Our target was a bacterial mRNA interferase, with this sequence: MKRGEIWWVSLDPTQGSEIKKIRPCLVLTNDTLNRLRKTVFVVPLSTAAKSHPPITVEVVCQNKPAVAIVDQVRAVGKHRLKSKIEQSSVKTFTTVTKALSDILEIA

The starting binder, a nanobody numbered sequentially along its chain, was: QVQLVESGGGLVQAGGSLRLSCAASGSDRGFLLMGWYRQAPGKQRELVAVILLDIIPKYADSVEGRSTISSDNAKNTVYLQLSSLKPEDTAVYYCNARANRTPSIFDLPSYWGQGTQVTVSS

A model of the two together, with the target as the first chain:
Amino acid sequence: MKRGEIWWVSLDPTQGSEIKKIRPCLVLTNDTLNRLRKTVFVVPLSTAAKSHPPITVEVVCQNKPAVAIVDQVRAVGKHRLKSKIEQSSVKTFTTVTKALSDILEIA
Amino acid sequence: QVQLVESGGGLVQAGGSLRLSCAASGSDRGFLLMGWYRQAPGKQRELVAVILLDIIPKYADSVEGRSTISSDNAKNTVYLQLSSLKPEDTAVYYCNARANRTPSIFDLPSYWGQGTQVTVSS
Repeated sequence: MKRGEIWWVSLDPTQGSEIKKIRPCLVLTNDTLNRLRKTVFVVPLSTAAKSHPPITVEVVCQNKPAVAIVDQVRAVGKHRLKSKIEQSSVKTFTTVTKALSDILEIA
Repeated sequence: QVQLVESGGGLVQAGGSLRLSCAASGSDRGFLLMGWYRQAPGKQRELVAVILLDIIPKYADSVEGRSTISSDNAKNTVYLQLSSLKPEDTAVYYCNARANRTPSIFDLPSYWGQGTQVTVSS
């Protein structure tokens, strides 16, 4: 996996007996860290969430509207990244990292 | 167990430069934020510089234009280059690293180094 890719990621179940607990997630960590470490930082995407910047921000995934849930950034084991969806646009990546910076009050 | 080890402090004359290093160990997951704080005698600890991953730096106004933060993520190390040093920069400089413990950015514990003394003489 490389920085800026969107992958299907197996996240820990938090509720219910849903058949699949897989979500699209944007990879934030650079290619060197992704090679050398067992974990990567990801931001989950949703089609159901509403945009409330900087907490959740509008992005595009598979040419359709989606919402990045920026306040749910997390480290996940690389074994949980199941399949690549696509490389995100520079705009999508920049939008998410700027929102994360705003939440952390460092930009 | 997370450990942060600072180096590069010391005594310099005003107008001089220093490069501080902080090597992090003991975390398989890495850190969202790494950076530097400082505390002068009788003052509160204050931000000097912080960097989000290797993407977005932020500097305190007091050091903007005379400092550069950078990271070597392969070594889990963050650097602070200080130049045009002033006596007012005299302080203990602390490395700080942060990562969320839960799937919430609002649970973002800090890890601290022991500090390195920087003394700027006139």

All structures and binding effects here were predicted by computer, not measured.

## Mutant 1: L32F

Following L32F, the binder was predicted to hold the target far less tightly than the starting design, our first reference. Leu32, in CDR1, had rested against the target's Phe41 and Val73. With phenylalanine there, no reliable complex emerged. Both side chains are hydrophobic, so the likely trouble was fitting a larger, rigid ring into that space.

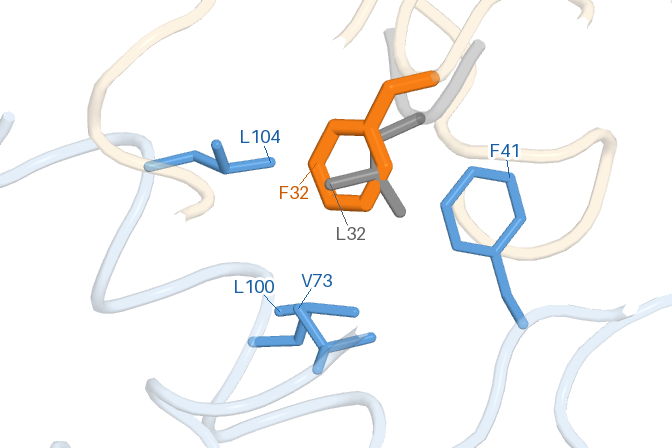
L32F is shown near target Phe41 and Val73, with the old side chain gray, the new one orange and target residues blue. The close-ups each come from a single predicted structure, whose polar contacts are dashed; a bond that most other predictions lack is treated as absent in the text.

## Mutant 2: F106Y

In the F106Y mutant, predicted recognition of the target was better than in the reference. Phe106, in CDR3, had only grazed the target's Ile55 and Asp71. Tyrosine settled against Asp71 and hydrogen-bonded to it. Its hydroxyl probably made the difference, offering the carboxylate a donor that phenylalanine lacks. This mutant became the reference.

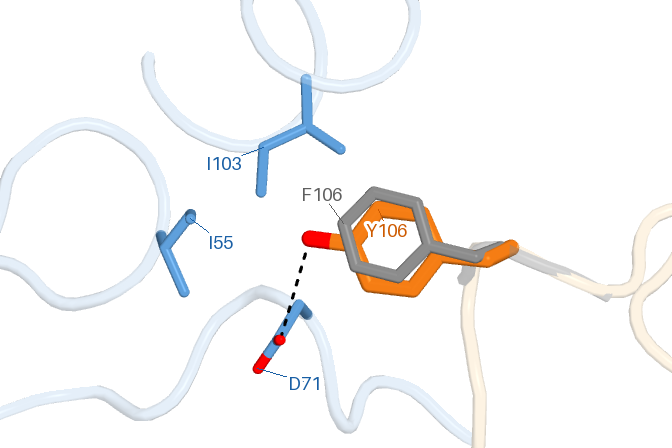
F106Y is shown with target Ile55, Asp71 and Ile103.

## Mutant 3: I56V

The bottom line on I56V was that predicted binding stayed about the same. Ile56, in CDR2, had leaned on Thr97 and Ser101 in a target helix, whereas the shorter valine merely brushed Ser101. That suggested these contacts contributed little. The reference kept its isoleucine.

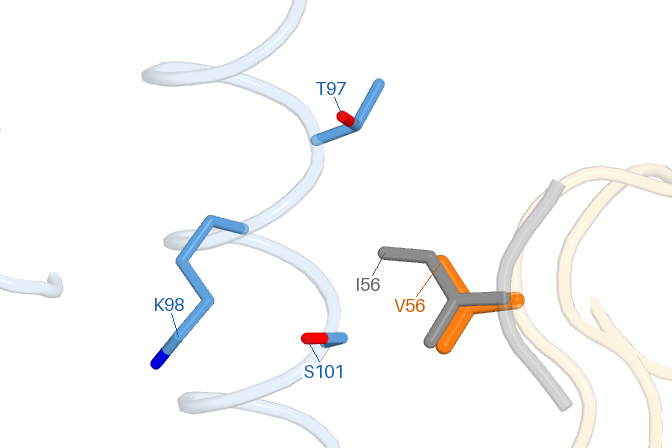
I56V is shown beside target Thr97, Lys98 and Ser101.

## Mutant 4: F31Y and L108F

Next came F31Y with L108F, and this binder was predicted to bind much more weakly than the reference. In CDR1, Phe31 had skimmed the target's Arg37 and Phe41, and tyrosine skimmed only Phe41. In CDR3, Phe108 made fuller contact with target Leu104 than leucine had.

Elsewhere, binder Asn73 gained a backbone hydrogen bond to target Arg37, and binder Asn100 met target Arg74, but the binder's Tyr106 lost its hold on Asp71. That loss may have outweighed the gains, though we could not pin it on either substitution. Neither was kept.

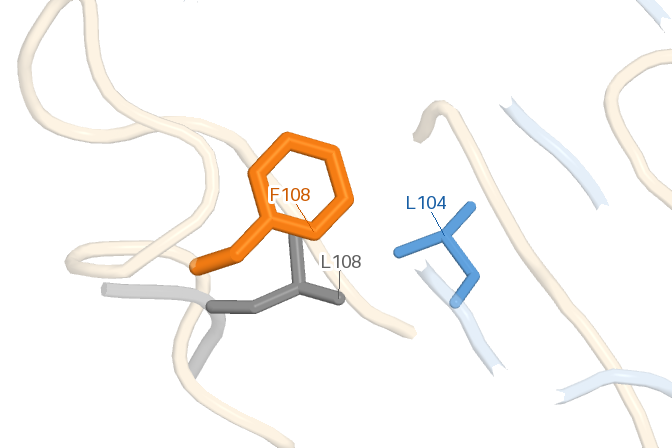
L108F is shown next to target Leu104.

## Mutant 5: L52Y

With L52Y, the binder was expected to grip the target far less tightly. Leu52, in CDR2, had nestled against the target's Leu100, Ser101 and Ile106. The tyrosine mutant could not be placed on the target with any certainty. A long aromatic side chain with a polar tip plausibly suited this mostly hydrophobic surface poorly, and leucine stayed.

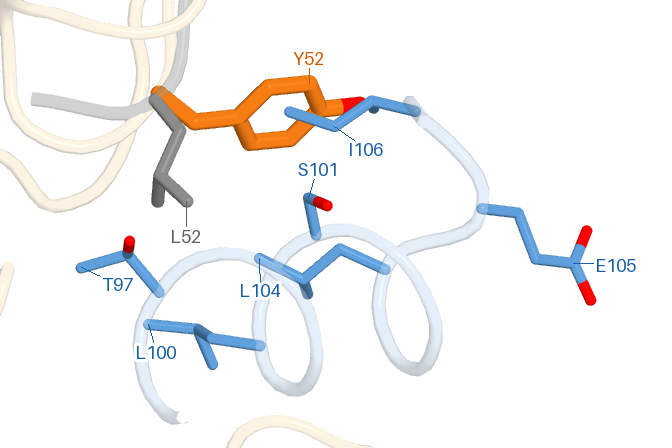
L52Y, laid onto the earlier design's pose, is shown with target Leu100, Ser101, Leu104 and Ile106.

## Mutant 6: G30P and F31L

In the mutant carrying G30P and F31L, modelled recognition was poorer than in the reference. Both CDR1 residues had been in faint contact with the target's Arg37 and Phe41. Pro30 pressed against target Thr29, Thr39 and Phe41, while Leu31 only grazed Phe41.

Nearby, binder Arg29 lost its backbone hydrogen bond to target Thr39, and binder Leu32 traded target Val73 for Leu104. Proline restricts a backbone that glycine leaves flexible, so it may have shifted the loop, but the change at 31 could also have mattered. The pair was dropped.

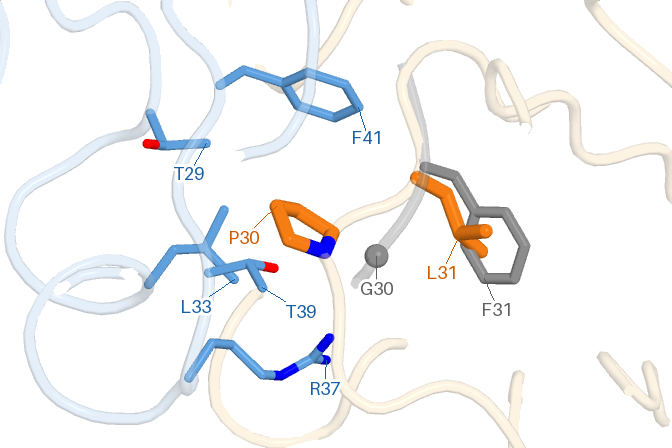
G30P and F31L are shown with target Thr29, Arg37, Thr39 and Phe41.

## Mutant 7: L52M and I56L

For L52M with I56L, the upshot was much poorer predicted binding. At binder position 52, methionine kept target Leu100 but exchanged Ser101 and Ile106 for Thr97 and Leu104. At 56, leucine kept target Thr97 and let go of Ser101. Both CDR2 side chains remained hydrophobic, so shape was the likelier problem, though their effects could not be separated. The reference stood.

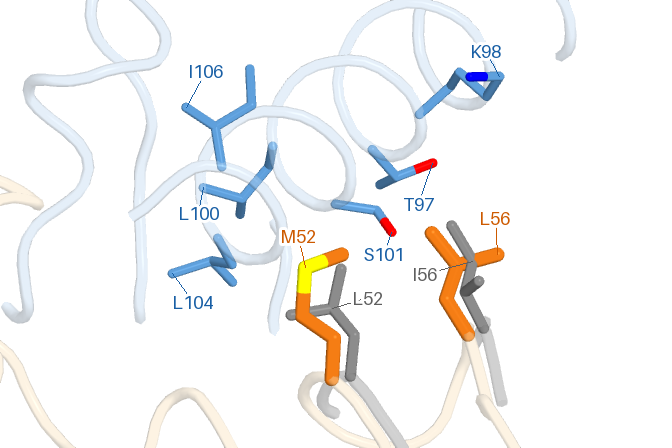
L52M and I56L are shown with target Thr97, Leu100, Ser101, Leu104 and Ile106.

## Mutant 8: L52V

We then evaluated L52V alone, and its computed binding was far weaker than that of the reference. Valine still met the target's Leu100 and Ser101, with Leu104 replacing Ile106. Binder Lys58 gained a salt bridge to target Glu105, while binder Arg29 lost its backbone hydrogen bond to Thr39.

Those exchanges did not clearly explain so large a drop. With tyrosine and valine each faring badly alone, the site seemed to need leucine's particular size and branching, and Leu52 was retained.

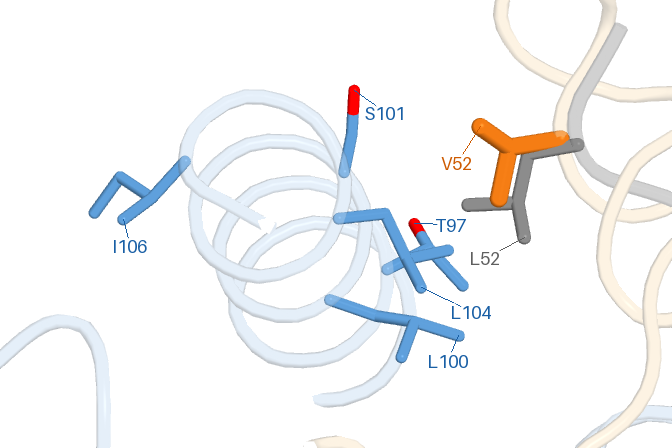
L52V is shown among target Leu100, Ser101, Leu104 and Ile106.

## Mutant 9: L33G

After L33G, the binder was predicted to attach far less tightly. The binder's Leu33, in CDR1, had lain against the target's Leu104, and the glycine mutant gave no trustworthy binding mode. Removing the side chain takes away a hydrophobic contact and loosens the backbone, and either could have been responsible. The substitution was discarded.

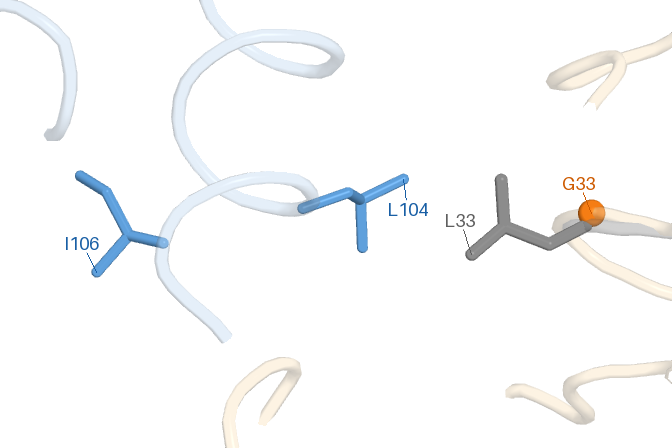
L33G is shown near target Leu104 and Ile106.

## Mutant 10: I55A

In the I55A mutant, predicted recognition fell far below that of the reference. The binder's Ile55, in CDR2, had sat against the target's Arg3, Phe93 and Thr97. With alanine, the complex could not be modelled reliably. A lone methyl group was presumably too small to cover the phenylalanine ring and its neighbours, and isoleucine stayed.

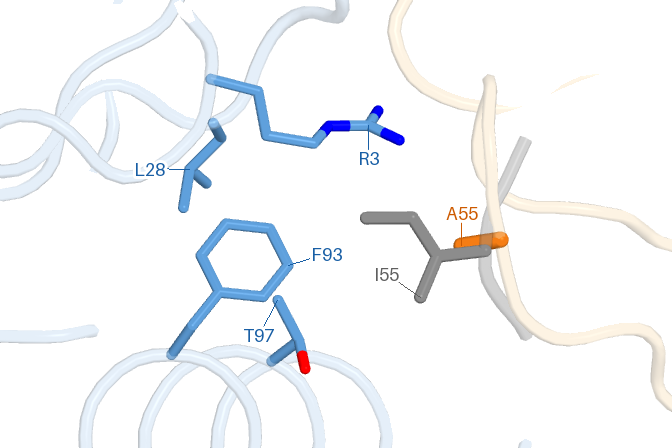
I55A, overlaid on the earlier design's pose, is shown with target Arg3, Phe93 and Thr97.

## Mutant 11: I55V and I105T

The bottom line on I55V with I105T was a large loss of predicted binding. Binder Ile105, in CDR3, had made a backbone-to-backbone hydrogen bond with target Asp71 and tucked in among Asp71, Val73, Leu100, Ile103 and Leu104. The mutant had no dependable placement on the target.

Threonine would bring a hydroxyl into that greasy patch, while valine at 55 would reach less far toward target Phe93. Either might have been costly, and neither was carried forward.

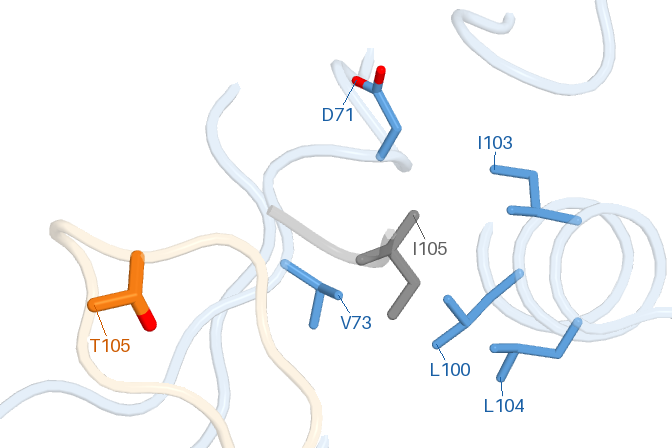
I105T, laid onto the earlier design's pose, is shown with target Asp71, Val73, Leu100, Ile103 and Leu104.

## Mutant 12: D28L and P103T

We evaluated D28L with P103T, and this binder was predicted to bind much more weakly. Asp28, in CDR1, had lightly touched the target's Arg37 and Thr39, and leucine found no lasting partner. Pro103, in CDR3, had rested on target Arg74, whereas threonine only brushed Gln15 and Asp71.

The backbone hydrogen bond from binder Ile105 to Asp71 also disappeared. A shift in CDR3 may have hurt, as may removing a negative charge near Arg37. The reference was unchanged.

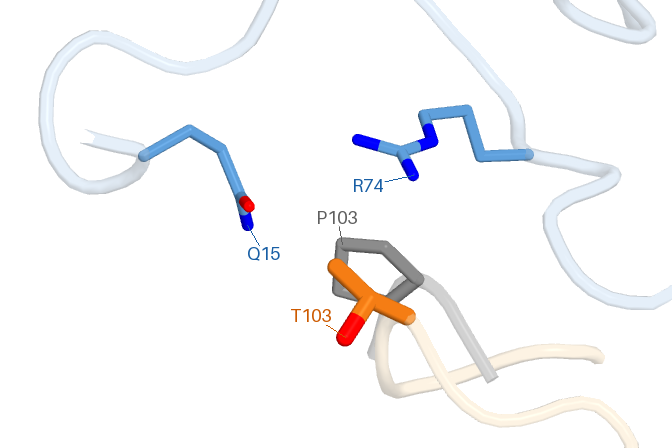
P103T is shown with target Gln15 and Arg74.

## Mutant 13: L52Y and P103S

Following L52Y and P103S, the binder was expected to hold the target far less tightly. No credible complex was obtained, so we could not tell what became of Leu52's contacts with the target helix or Pro103's with target Arg74. L52Y had done the same alone, which left the serine's effect unknown. Both were set aside.

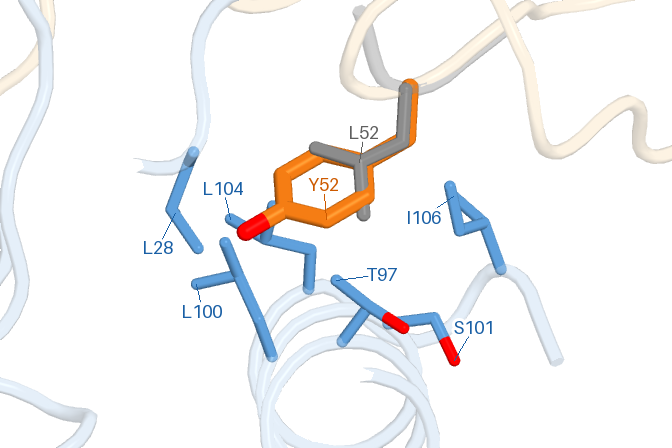
L52Y, overlaid on the earlier design's pose, is shown near target Thr97, Leu100, Ser101 and Ile106.

## Mutant 14: G30L and P103Y

In the mutant with G30L and P103Y, computed recognition improved over the reference. Where Gly30 had hardly reached the target, leucine lay against its Leu33, Arg37, Thr39, Val40 and Phe41. Tyr103 preserved proline's contact with target Arg74 and added Gln15. Binder Asp28 formed a salt bridge with target Arg37, although binder Arg29 lost its backbone hydrogen bond to Thr39 and its contact with Ala75.

Leucine plausibly filled unused hydrophobic space, and an aromatic ring is a good partner for arginine and glutamine side chains. Neither substitution was tested alone, so the credit belonged to the pair. This became the reference, with Tyr106 still in place.

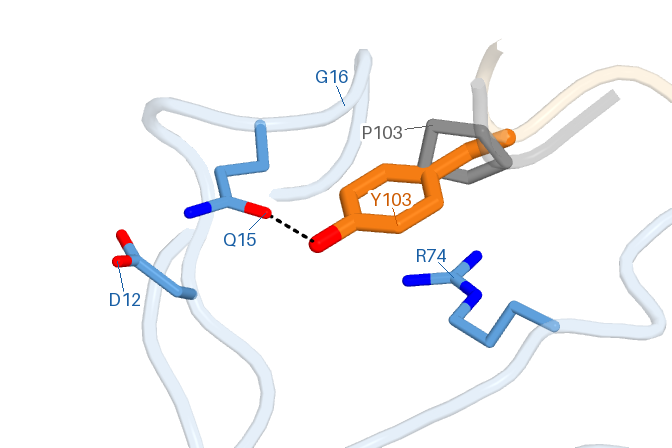
P103Y is shown with target Asp12, Gln15 and Arg74.

## Mutant 15: F31L and L52V

For F31L with L52V, the result was much poorer predicted binding. Binder position 31 just grazed target Phe41, before and after. At 52, valine kept target Leu100 but swapped Ser101 for Leu104. Binder Leu30 gained contact with target Thr29 and binder Lys58 hydrogen-bonded to Ser101, while binder Leu32 came away from Val73. Given its earlier showing alone, L52V was the likelier cause. We kept neither substitution.

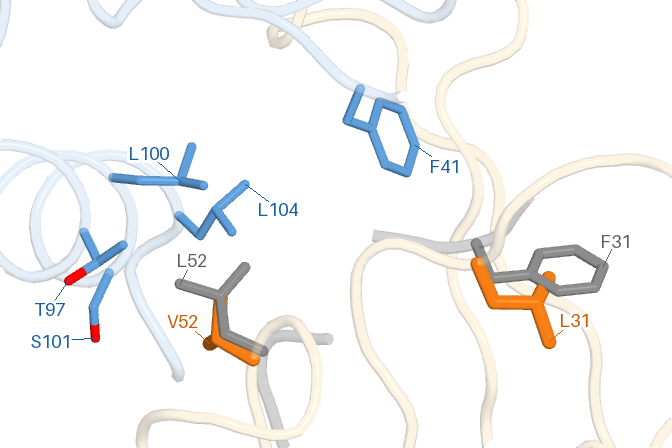
L52V and F31L are shown with target Phe41, Leu100, Ser101 and Leu104.

## Mutant 16: L53F and I55V

We evaluated L53F with I55V, and modelled binding was far weaker than in the reference. In CDR2, Phe53 met the same target residues as leucine had, Leu28 and Phe41. Val55, however, only skimmed the target's Arg3, Phe93 and Thr97, where isoleucine had sat firmly. That echoed the alanine mutant and suggested that length mattered at 55, although crowding by Phe53 could not be excluded. The reference stood.

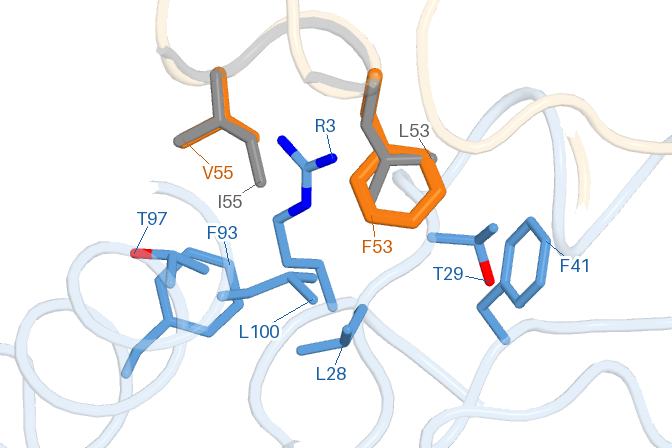
L53F and I55V are shown with target Arg3, Leu28, Phe41, Phe93 and Thr97.

## What the predictions favored

The best design overall was mutant 14, carrying G30L, P103Y and F106Y. It was predicted to bind far better than the starting nanobody, with a confidently modelled interface.

Its sequence was: QVQLVESGGGLVQAGGSLRLSCAASGSDRLFLLMGWYRQAPGKQRELVAVILLDIIPKYADSVEGRSTISSDNAKNTVYLQLSSLKPEDTAVYYCNARANRTYSIYDLPSYWGQGTQVTVSS

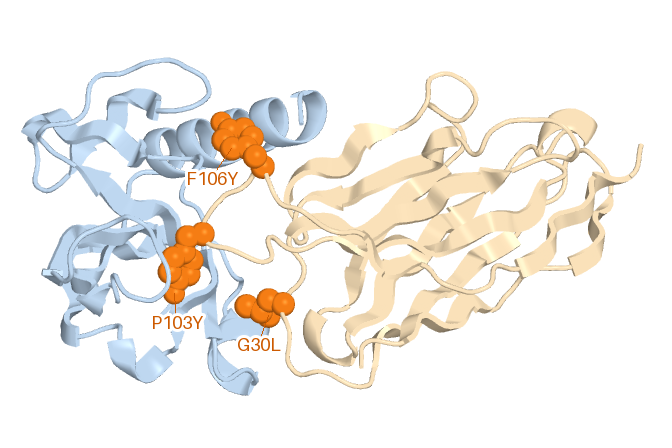
The whole final complex is shown with the target pale blue, the binder pale orange and the side chains changed by G30L, P103Y and F106Y as orange spheres.

The predictions favored closely fitted aliphatic side chains at the heart of the interface. These were binder Leu32 against target Phe41 and Val73, Leu33 against Leu104, Leu52 against Leu100 and Ser101, and Ile55 against Arg3, Phe93 and Thr97. Binder Leu53 and Ile105 added to this hydrophobic surface, though they were changed only alongside other residues. Position 56 was more forgiving and accepted valine.

Around that core, the predictions favored tyrosine at binder position 106, hydrogen-bonding to target Asp71. They also favored the pairing of Leu30, near target Phe41, with Tyr103, against target Gln15 and Arg74. The final model placed binder Asp28 and Asp54 opposite target Arg37 and Arg3, and retained Ile105's backbone bond to Asp71.

What they argued against was an aromatic ring at binder position 32 or 52, a smaller side chain at 33, 52 or 55, and probably any change that disturbed CDR3's hydrogen bonds to target Asp71.